The target is a DUF1798 family protein from Bacillaceae.

Target sequence: MSKTEALALTEQMLKLLDEINDLYEEVRATKKECDFTNEVEPFAKKADELTDSWQQRIEAVIQNEQGHFTGERHVGQVVENIRQLSVQAFYWSTSYSRFKGYLQSTQFLLKTMERQLKESE

Starting nanobody, numbered sequentially along the chain: QVQLVESGGGLVQAGGSLRLSCAASGRTFSIGAMGWFRQAQGKEREFVATITWFSGRTYYTNSVKGRFTISRDDATNTVYLQMNSLKPEDTAIYYCAASKSSSSSRAAEPEYYDYWGQGTQVTVSS

In silico complex, binder last:
Amino acid sequence: MSKTEALALTEQMLKLLDEINDLYEEVRATKKECDFTNEVEPFAKKADELTDSWQQRIEAVIQNEQGHFTGERHVGQVVENIRQLSVQAFYWSTSYSRFKGYLQSTQFLLKTMERQLKESE
Amino acid sequence: QVQLVESGGGLVQAGGSLRLSCAASGRTFSIGAMGWFRQAQGKEREFVATITWFSGRTYYTNSVKGRFTISRDDATNTVYLQMNSLKPEDTAIYYCAASKSSSSSRAAEPEYYDYWGQGTQVTVSS
């Protein structure tokens, strides 16, 4: 059942990325100045909480697969990318190409892990 | 899967208010956004409002902005549509819908939504 929980959290991480992208596109288009204390910090903390839960469950799955799950070296990259993106999305001056590059890379890694979890279910 | 059950529809006079509810059950962790569509007799389904799962951001079709408010209760997996200043043209079957994705750019597309309720009738009389 830990694979079921890891799969659910992986799907939630993908939804988080969708919301991060939507936020950035809006912030970029309107050039609005977001308040750190009331907007950025609460969003980033909530994103960190989900990401920590995901990391805990995916690492448990990796340990139980004994080398059959090839995503271990990418877990840290996903975590770091989400933590940066969840803050960077609030700033219209964030480089568009760099933001989208990290977003798409993170989506790819999560979709790859999602597929592996579904295949072993 | 996910089951959606609407309630709160009925008959109301123009200028009145109604509050629709949509309770989600089943694999609710898979929901990225929930929203409302409506279908008047002889017309296609029309987007009304959506709210995203993570941040609770809301999006509305122009004709309901300022009159309708979408909200949610995460503890009960329930989404509400508060409809104020109702007009006869708001008469329709209102459908709750849920998407596995959270993208707002496709929120108005019925094909974007994976789960649908059976609908609840709202009738606004003159």
């Amino acid at each position: 059942m830990s694979k079921t929980e890891a799969l659910a959290l992986t799907e939630q991480m993908l939804k988080l990325l969708d919301e991060i992208n939507d936020l950035y596109e809006e912030v970029r288009a309107t050039k609005k100045e977001c308040d750190f204390t009331n907007e950025v910090e609460p969003f980033a903390k909530k994103a960190d909480e989900l990401t920590d839960s995901w990391q805990q469950r995916i690492e448990a799955v990796i340990q139980n697969e004994q080398g059959h799950f090839t995503g271990e070296r990418h877990v840290g990259q996903v975590v770091e990318n989400i933590r940066q993106l969840s803050v960077q999305a609030f700033y219209w001056s964030t480089s568009y190409s760099r933001f989208k590059g990290y977003l798409q890379s993170t989506q790819f890694l999560l979709k790859t892990m999602e597929r592996q979890l579904k295949e072993s279910e | 899967q996910v089951q959606l059950v609407e309630s709160g529809g009925g008959l109301v006079q123009a200028g009145g208010s109604l509050r629709l509810s949509c309770a989600a059950s089943g694999r609710t962790f898979s929901i990225g956004a929930m929203g409302w569509f409506r279908q008047a007799q002889g017309k296609e389904r029309e987007f009304v409002a959506t709210i995203t799962w993570f941040s609770g951001r809301t999006y509305y079709t122009n004709s309901v902005k300022g009159r309708f408010t979408i909200s949610r209760d995460d503890a009960t997996n329930t989404v509400y549509l508060q409809m104020n200043s109702l007009k006869p043209e708001d008469t329709a079957i209102y459908y709750c819908a849920a998407s596995k994705s959270s993208s707002s750019s496709r929120a108005a597309e019925p094909e974007y939504y994976d789960y649908w309720g059976q609908g609840t009738q709202v009738t606004v009389s003159s």

All structures here, and all gains, losses and ties in binding, are computed rather than measured.

## Mutant 1: positions 31 and 101

With I to D at position 31 in CDR1 and S to G at position 101 in CDR3, predicted affinity goes up. I31 only grazes target K15, whereas D31 forms a salt bridge and a backbone hydrogen bond with it. G101 gives up the serine's hydrogen bond to target D18, and binder F29 loses its contacts. Charge pairing plausibly helps, although this mutant cannot separate the mutations. Both enter the baseline, the best design so far.

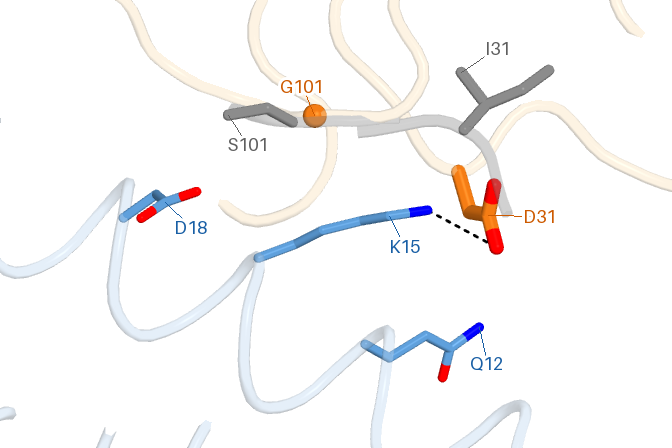
Positions 31 (I to D) and 101 (S to G) near target Q12, K15 and D18, with old side chains gray, new ones orange and target residues blue. Dashes in these pictures mark polar contacts in a single prediction; a bond that most other predictions lack is treated as absent in the text.

## Mutant 2: position 54

Consider F to Y at position 54 in CDR2, which is predicted to worsen binding sharply. F54 nestles against target L16, F43, K46, A47 and L50, while the tyrosine mutant has no reliable docked structure. This largely hydrophobic pocket may not accommodate an added hydroxyl. F54 stays.

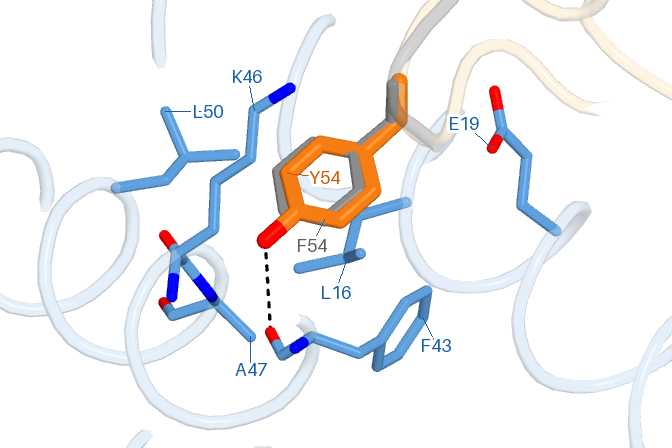
F to Y at position 54, with target L16, E19, F43, K46, A47 and L50.

## Mutant 3: positions 29 and 101 to 103

The mutant combining F to G at position 29, G to A at 101, S to A at 102 and S to D at 103 falls far below the baseline in modelled binding. It cannot be placed confidently on the target. Binder S102 and S103 had hydrogen-bonded to target E19 and D22. Alanine lacks the hydroxyl and aspartate risks repulsion from these acids, but no single mutation can be blamed.

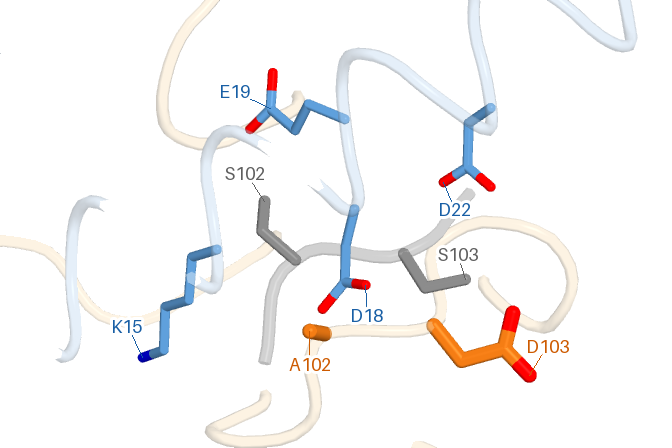
S to A at position 102 and S to D at 103, with target K15, D18, E19 and D22.

## Mutant 4: position 52

From what the model says, T to W at position 52 in CDR2 likely leaves binding about the same. T52 hydrogen-bonds to target E19, whereas the larger indole lies across D18, E19 and D22. The binder shifts, and its W53 loses contact with target Q12, K15 and E19, so gains and losses may cancel. The baseline is unchanged.

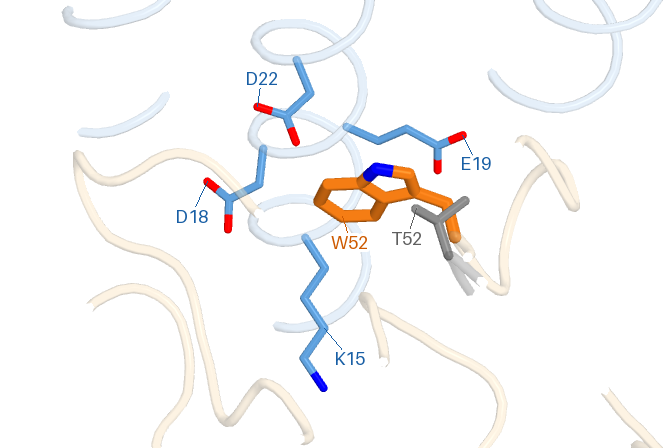
T to W at position 52, with target K15, D18, E19 and D22.

## Mutant 5: position 31

D to N at position 31 underperforms the baseline in computed binding. Asparagine keeps the backbone hydrogen bond to target K15 but loses the salt bridge, while binder R57 gains one with target E26. Because N and D are similar in shape, the result suggests that the negative charge matters. D31 is retained.

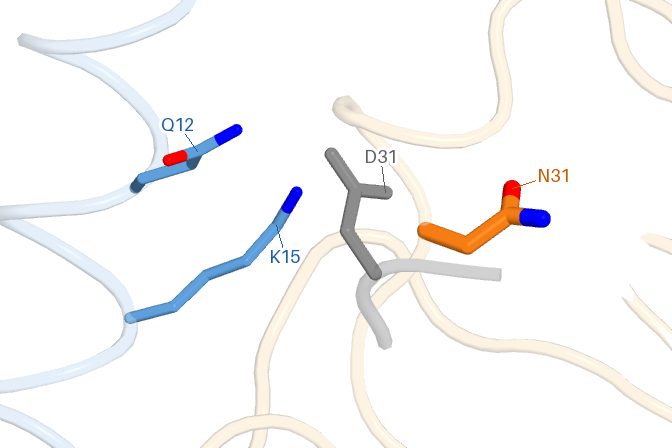
D to N at position 31, with target Q12 and K15.

## Mutant 6: positions 33, 52, 99 and 103

According to the prediction, A to T at position 33, T to W at 52, S to A at 99 and S to K at 103 together make the binder better at holding the target. W52 again covers target D18, E19 and D22. Position 103 trades a hydrogen bond to D22 for a backbone one to D18, and binder S102 now rests against target L14 and K15.

Positions 33 and 99 have no stable target contact before or after. W52 was neutral alone, so the gain appears to need at least one of the other mutations. All four are carried forward.

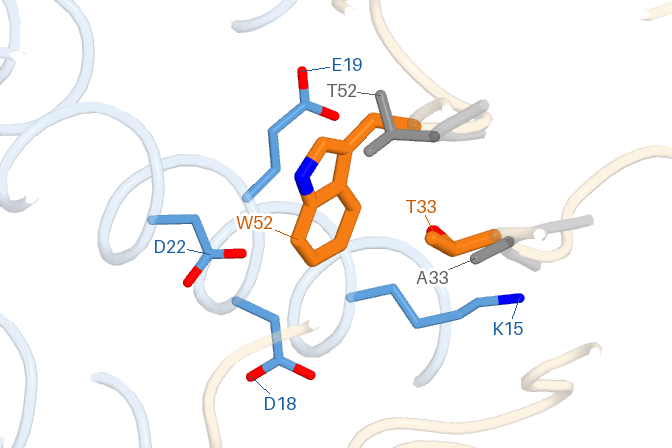
T to W at position 52 and A to T at 33, with target K15, D18, E19 and D22.

## Mutant 7: position 101

On reverting G to S at position 101, predicted affinity drops steeply. G101 only brushes target K15, and serine makes no lasting contact. However, the binder moves: D31 loses its backbone bond to target K15, W52 leaves D18, and S102 leaves L14. Glycine may permit a loop shape that supports these contacts, and it is kept.

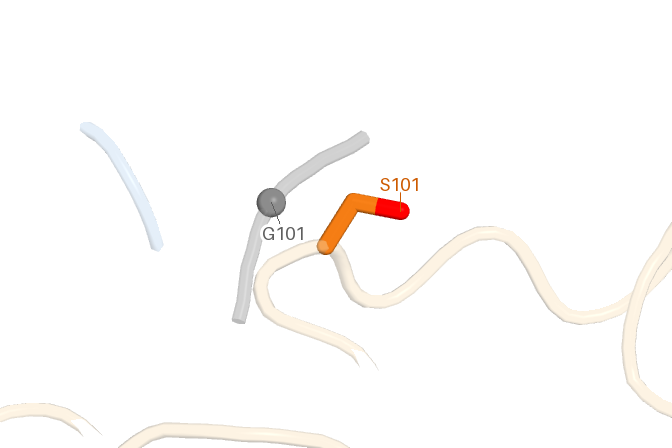
G to S at position 101, with the old binder overlaid on the new pose and no target residue near enough to draw.

## Mutant 8: position 100

Consider K to G at position 100 in CDR3, which is expected to improve binding. Both residues only skim target K15, and binder S104 loses a backbone hydrogen bond to target D18, so the contacts do not explain the gain. Added flexibility, or removal of a positive charge near K15, might contribute. G100 joins the baseline.

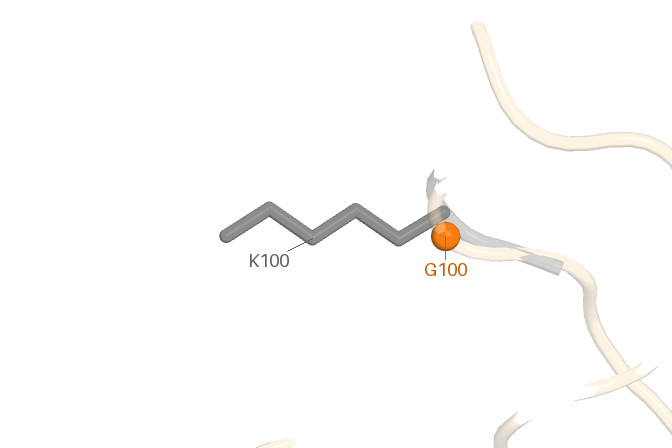
K to G at position 100, with no target residue within drawing range.

## Mutant 9: position 101

The mutant with G to L at position 101 trails the baseline in modelled binding. Leucine makes only marginal contact with target K15 and D18, while binder S102 loses its packing against K15 and K103 its bond to D18. Serine was costlier despite being smaller, so backbone freedom seems a better explanation than bulk alone. G101 remains.

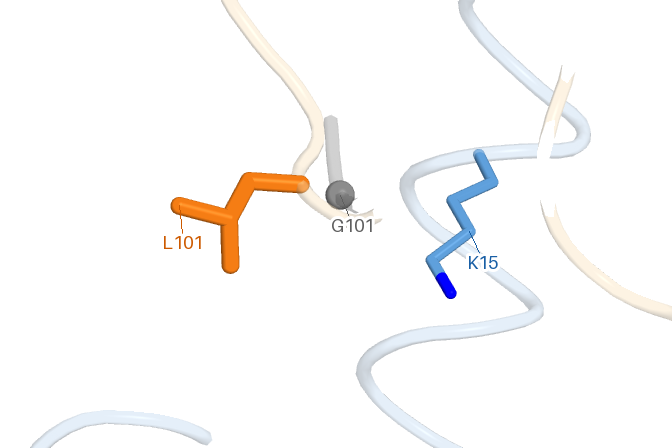
G to L at position 101, beside target K15.

## Mutant 10: positions 54, 59, 101 and 102

The model indicates that F to M at position 54, Y to S at 59, G to E at 101 and S to E at 102 likely diminish binding greatly. Of the pocket that F54 filled, M54 retains only target L50. S59 hydrogen-bonds to target E26 in place of tyrosine's packing, and E101 finds no steady partner.

E102 loses the serine's bond to target D18 and pairs with K111, but also approaches the like-charged E114. Poorer pocket filling and an altered CDR3 could both contribute. None of these mutations is kept.

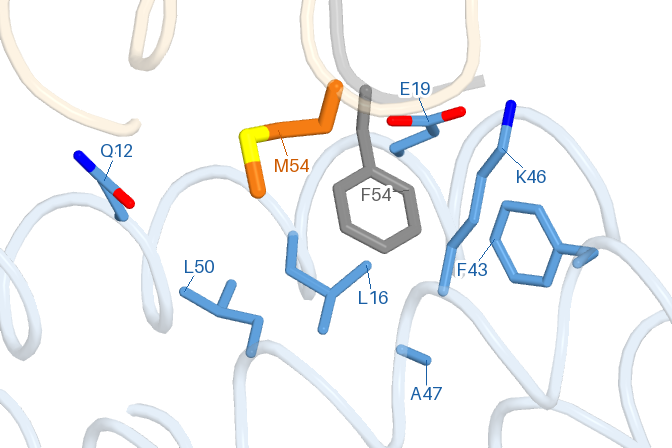
F to M at position 54, with target Q12, L16, E19, F43, K46, A47 and L50.

## Mutant 11: positions 54, 57, 100 and 112

The set F to S at position 54, R to S at 57, G to S at 100 and Y to I at 112 stands far below the baseline in computed binding. No dependable complex emerges. The set removes the ring of F54, the salt bridge from R57 to target E39, and the hydroxyl through which Y112 can bond to target D18. Their separate costs are unresolved, and the baseline holds.

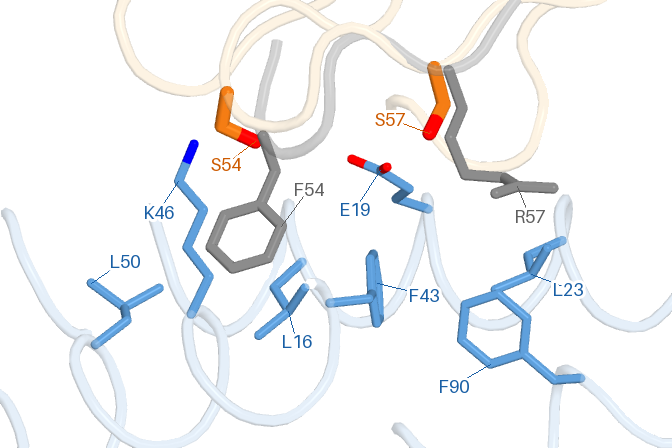
F to S at position 54 and R to S at 57, overlaid on the earlier pose with target L16, E19, L23, F43, K46, L50 and F90.

## Mutant 12: position 103

According to the prediction, K to F at position 103 makes the binder much worse at holding the target. The mutant lacks a credible pose. K103 bonds to target D18 through its backbone, so that contact alone does not explain the loss. A flexible, positive side chain may suit the acidic surroundings better than an aromatic ring. K103 stays.

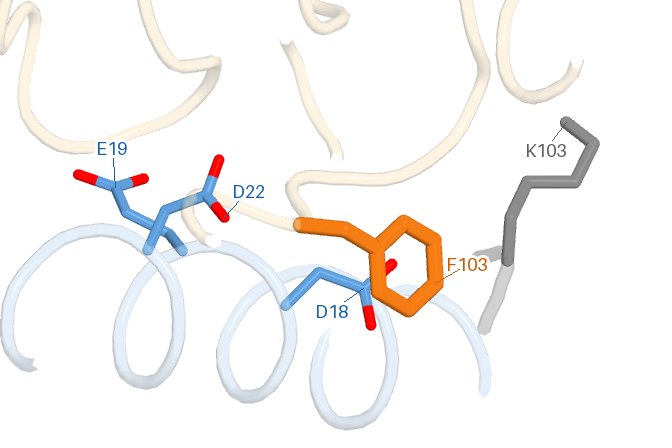
K to F at position 103, overlaid on the earlier pose with target D18, E19 and D22.

## Mutant 13: position 54

With H in place of F at position 54, predicted affinity falls sharply. The model no longer docks the binder with confidence. Histidine is smaller and more polar than phenylalanine, and probably matches target L16, F43, A47 and L50 poorly. As with tyrosine, a ring alone is insufficient, and F54 is retained.

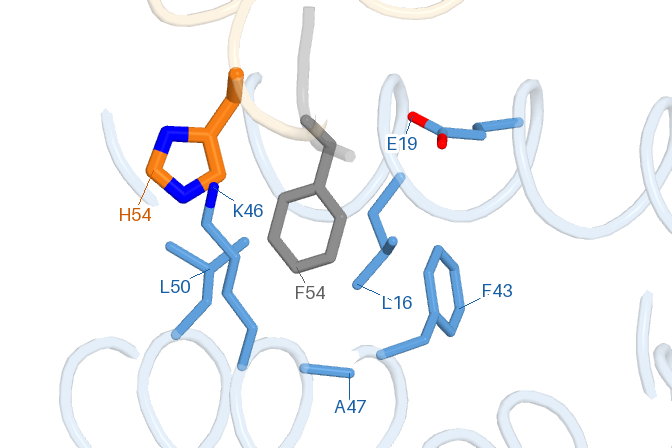
F to H at position 54, overlaid on the earlier pose with target L16, E19, F43, K46, A47 and L50.

## Mutant 14: position 102

Consider S to I at position 102, which is expected to weaken binding greatly. Serine fits against target L14 and K15 and hydrogen-bonds to D18, whereas isoleucine contacts Q107 instead. Binder D31 also loses its bonds to target Q12 and K15. The site appears to need a small hydrogen-bond donor, and S102 remains.

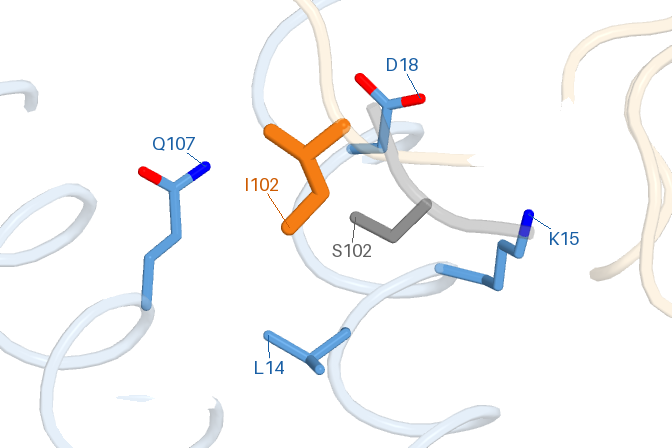
S to I at position 102, with target L14, K15, D18 and Q107.

## Mutant 15: positions 52, 57, 103 and 112

The mutant carrying W to L at position 52, R to K at 57, K to Y at 103 and Y to D at 112 falls far short of the baseline in modelled binding. L52 touches only target E19, and position 57 switches its salt bridge from target E39 to E26. Y103 leaves target D18 for L14 and E114, while D112 loses the tyrosine's hold on D18. Losing contacts around D18 plausibly matters, but no mutation is isolated and none is kept.

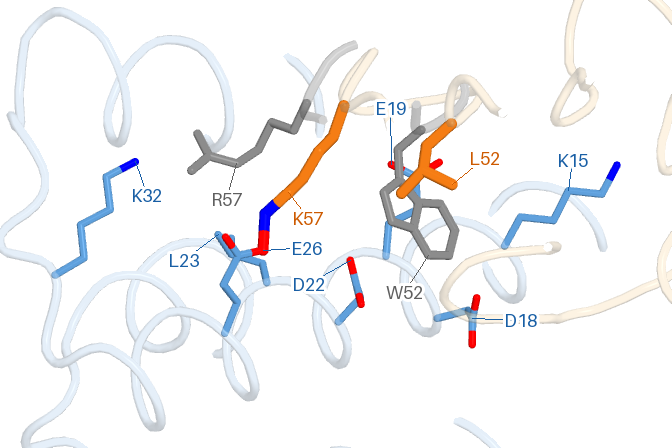
R to K at position 57 and W to L at 52, with target K15, D18, E19, D22, L23, E26 and K32.

## Best design and target preferences

Mutant 8 is the best overall, with a confidently modelled interface and much better predicted binding than the starting nanobody. It carries D31, T33, W52, A99, G100, G101 and K103.

Final sequence: QVQLVESGGGLVQAGGSLRLSCAASGRTFSDGTMGWFRQAQGKEREFVATIWWFSGRTYYTNSVKGRFTISRDDATNTVYLQMNSLKPEDTAIYYCAAAGGSKSSRAAEPEYYDYWGQGTQVTVSS

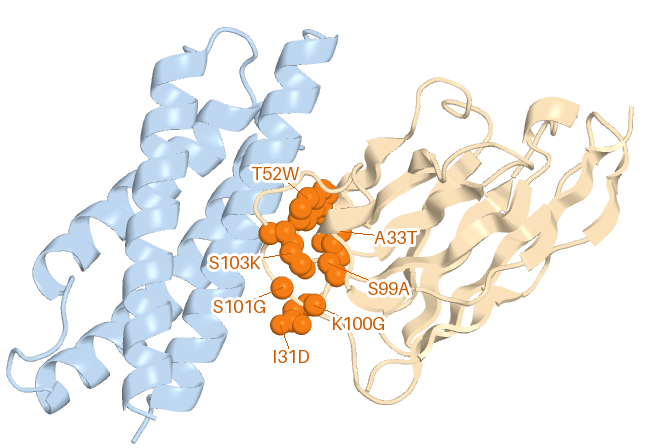
The final complex, with the target pale blue, the binder pale orange and side chains that differ from the start as orange spheres.

The predictions favor phenylalanine at binder position 54, filling the pocket of target L16, F43, K46, A47 and L50, and a negative charge at position 31 opposite target K15. The target's acidic stretch of D18, E19 and D22 is met by hydrogen bonds from binder S55, S102, K103, A107 and Y112, a salt bridge from R106, and packing from W52, which is neutral when introduced alone. In CDR3, the predictions favor glycine at 100 and 101, a small polar residue at 102, and lysine over phenylalanine at 103.

They disfavor polar rings at 54, loss of the charge at 31, serine or leucine at 101, and bulky hydrophobic residues at 102 or 103.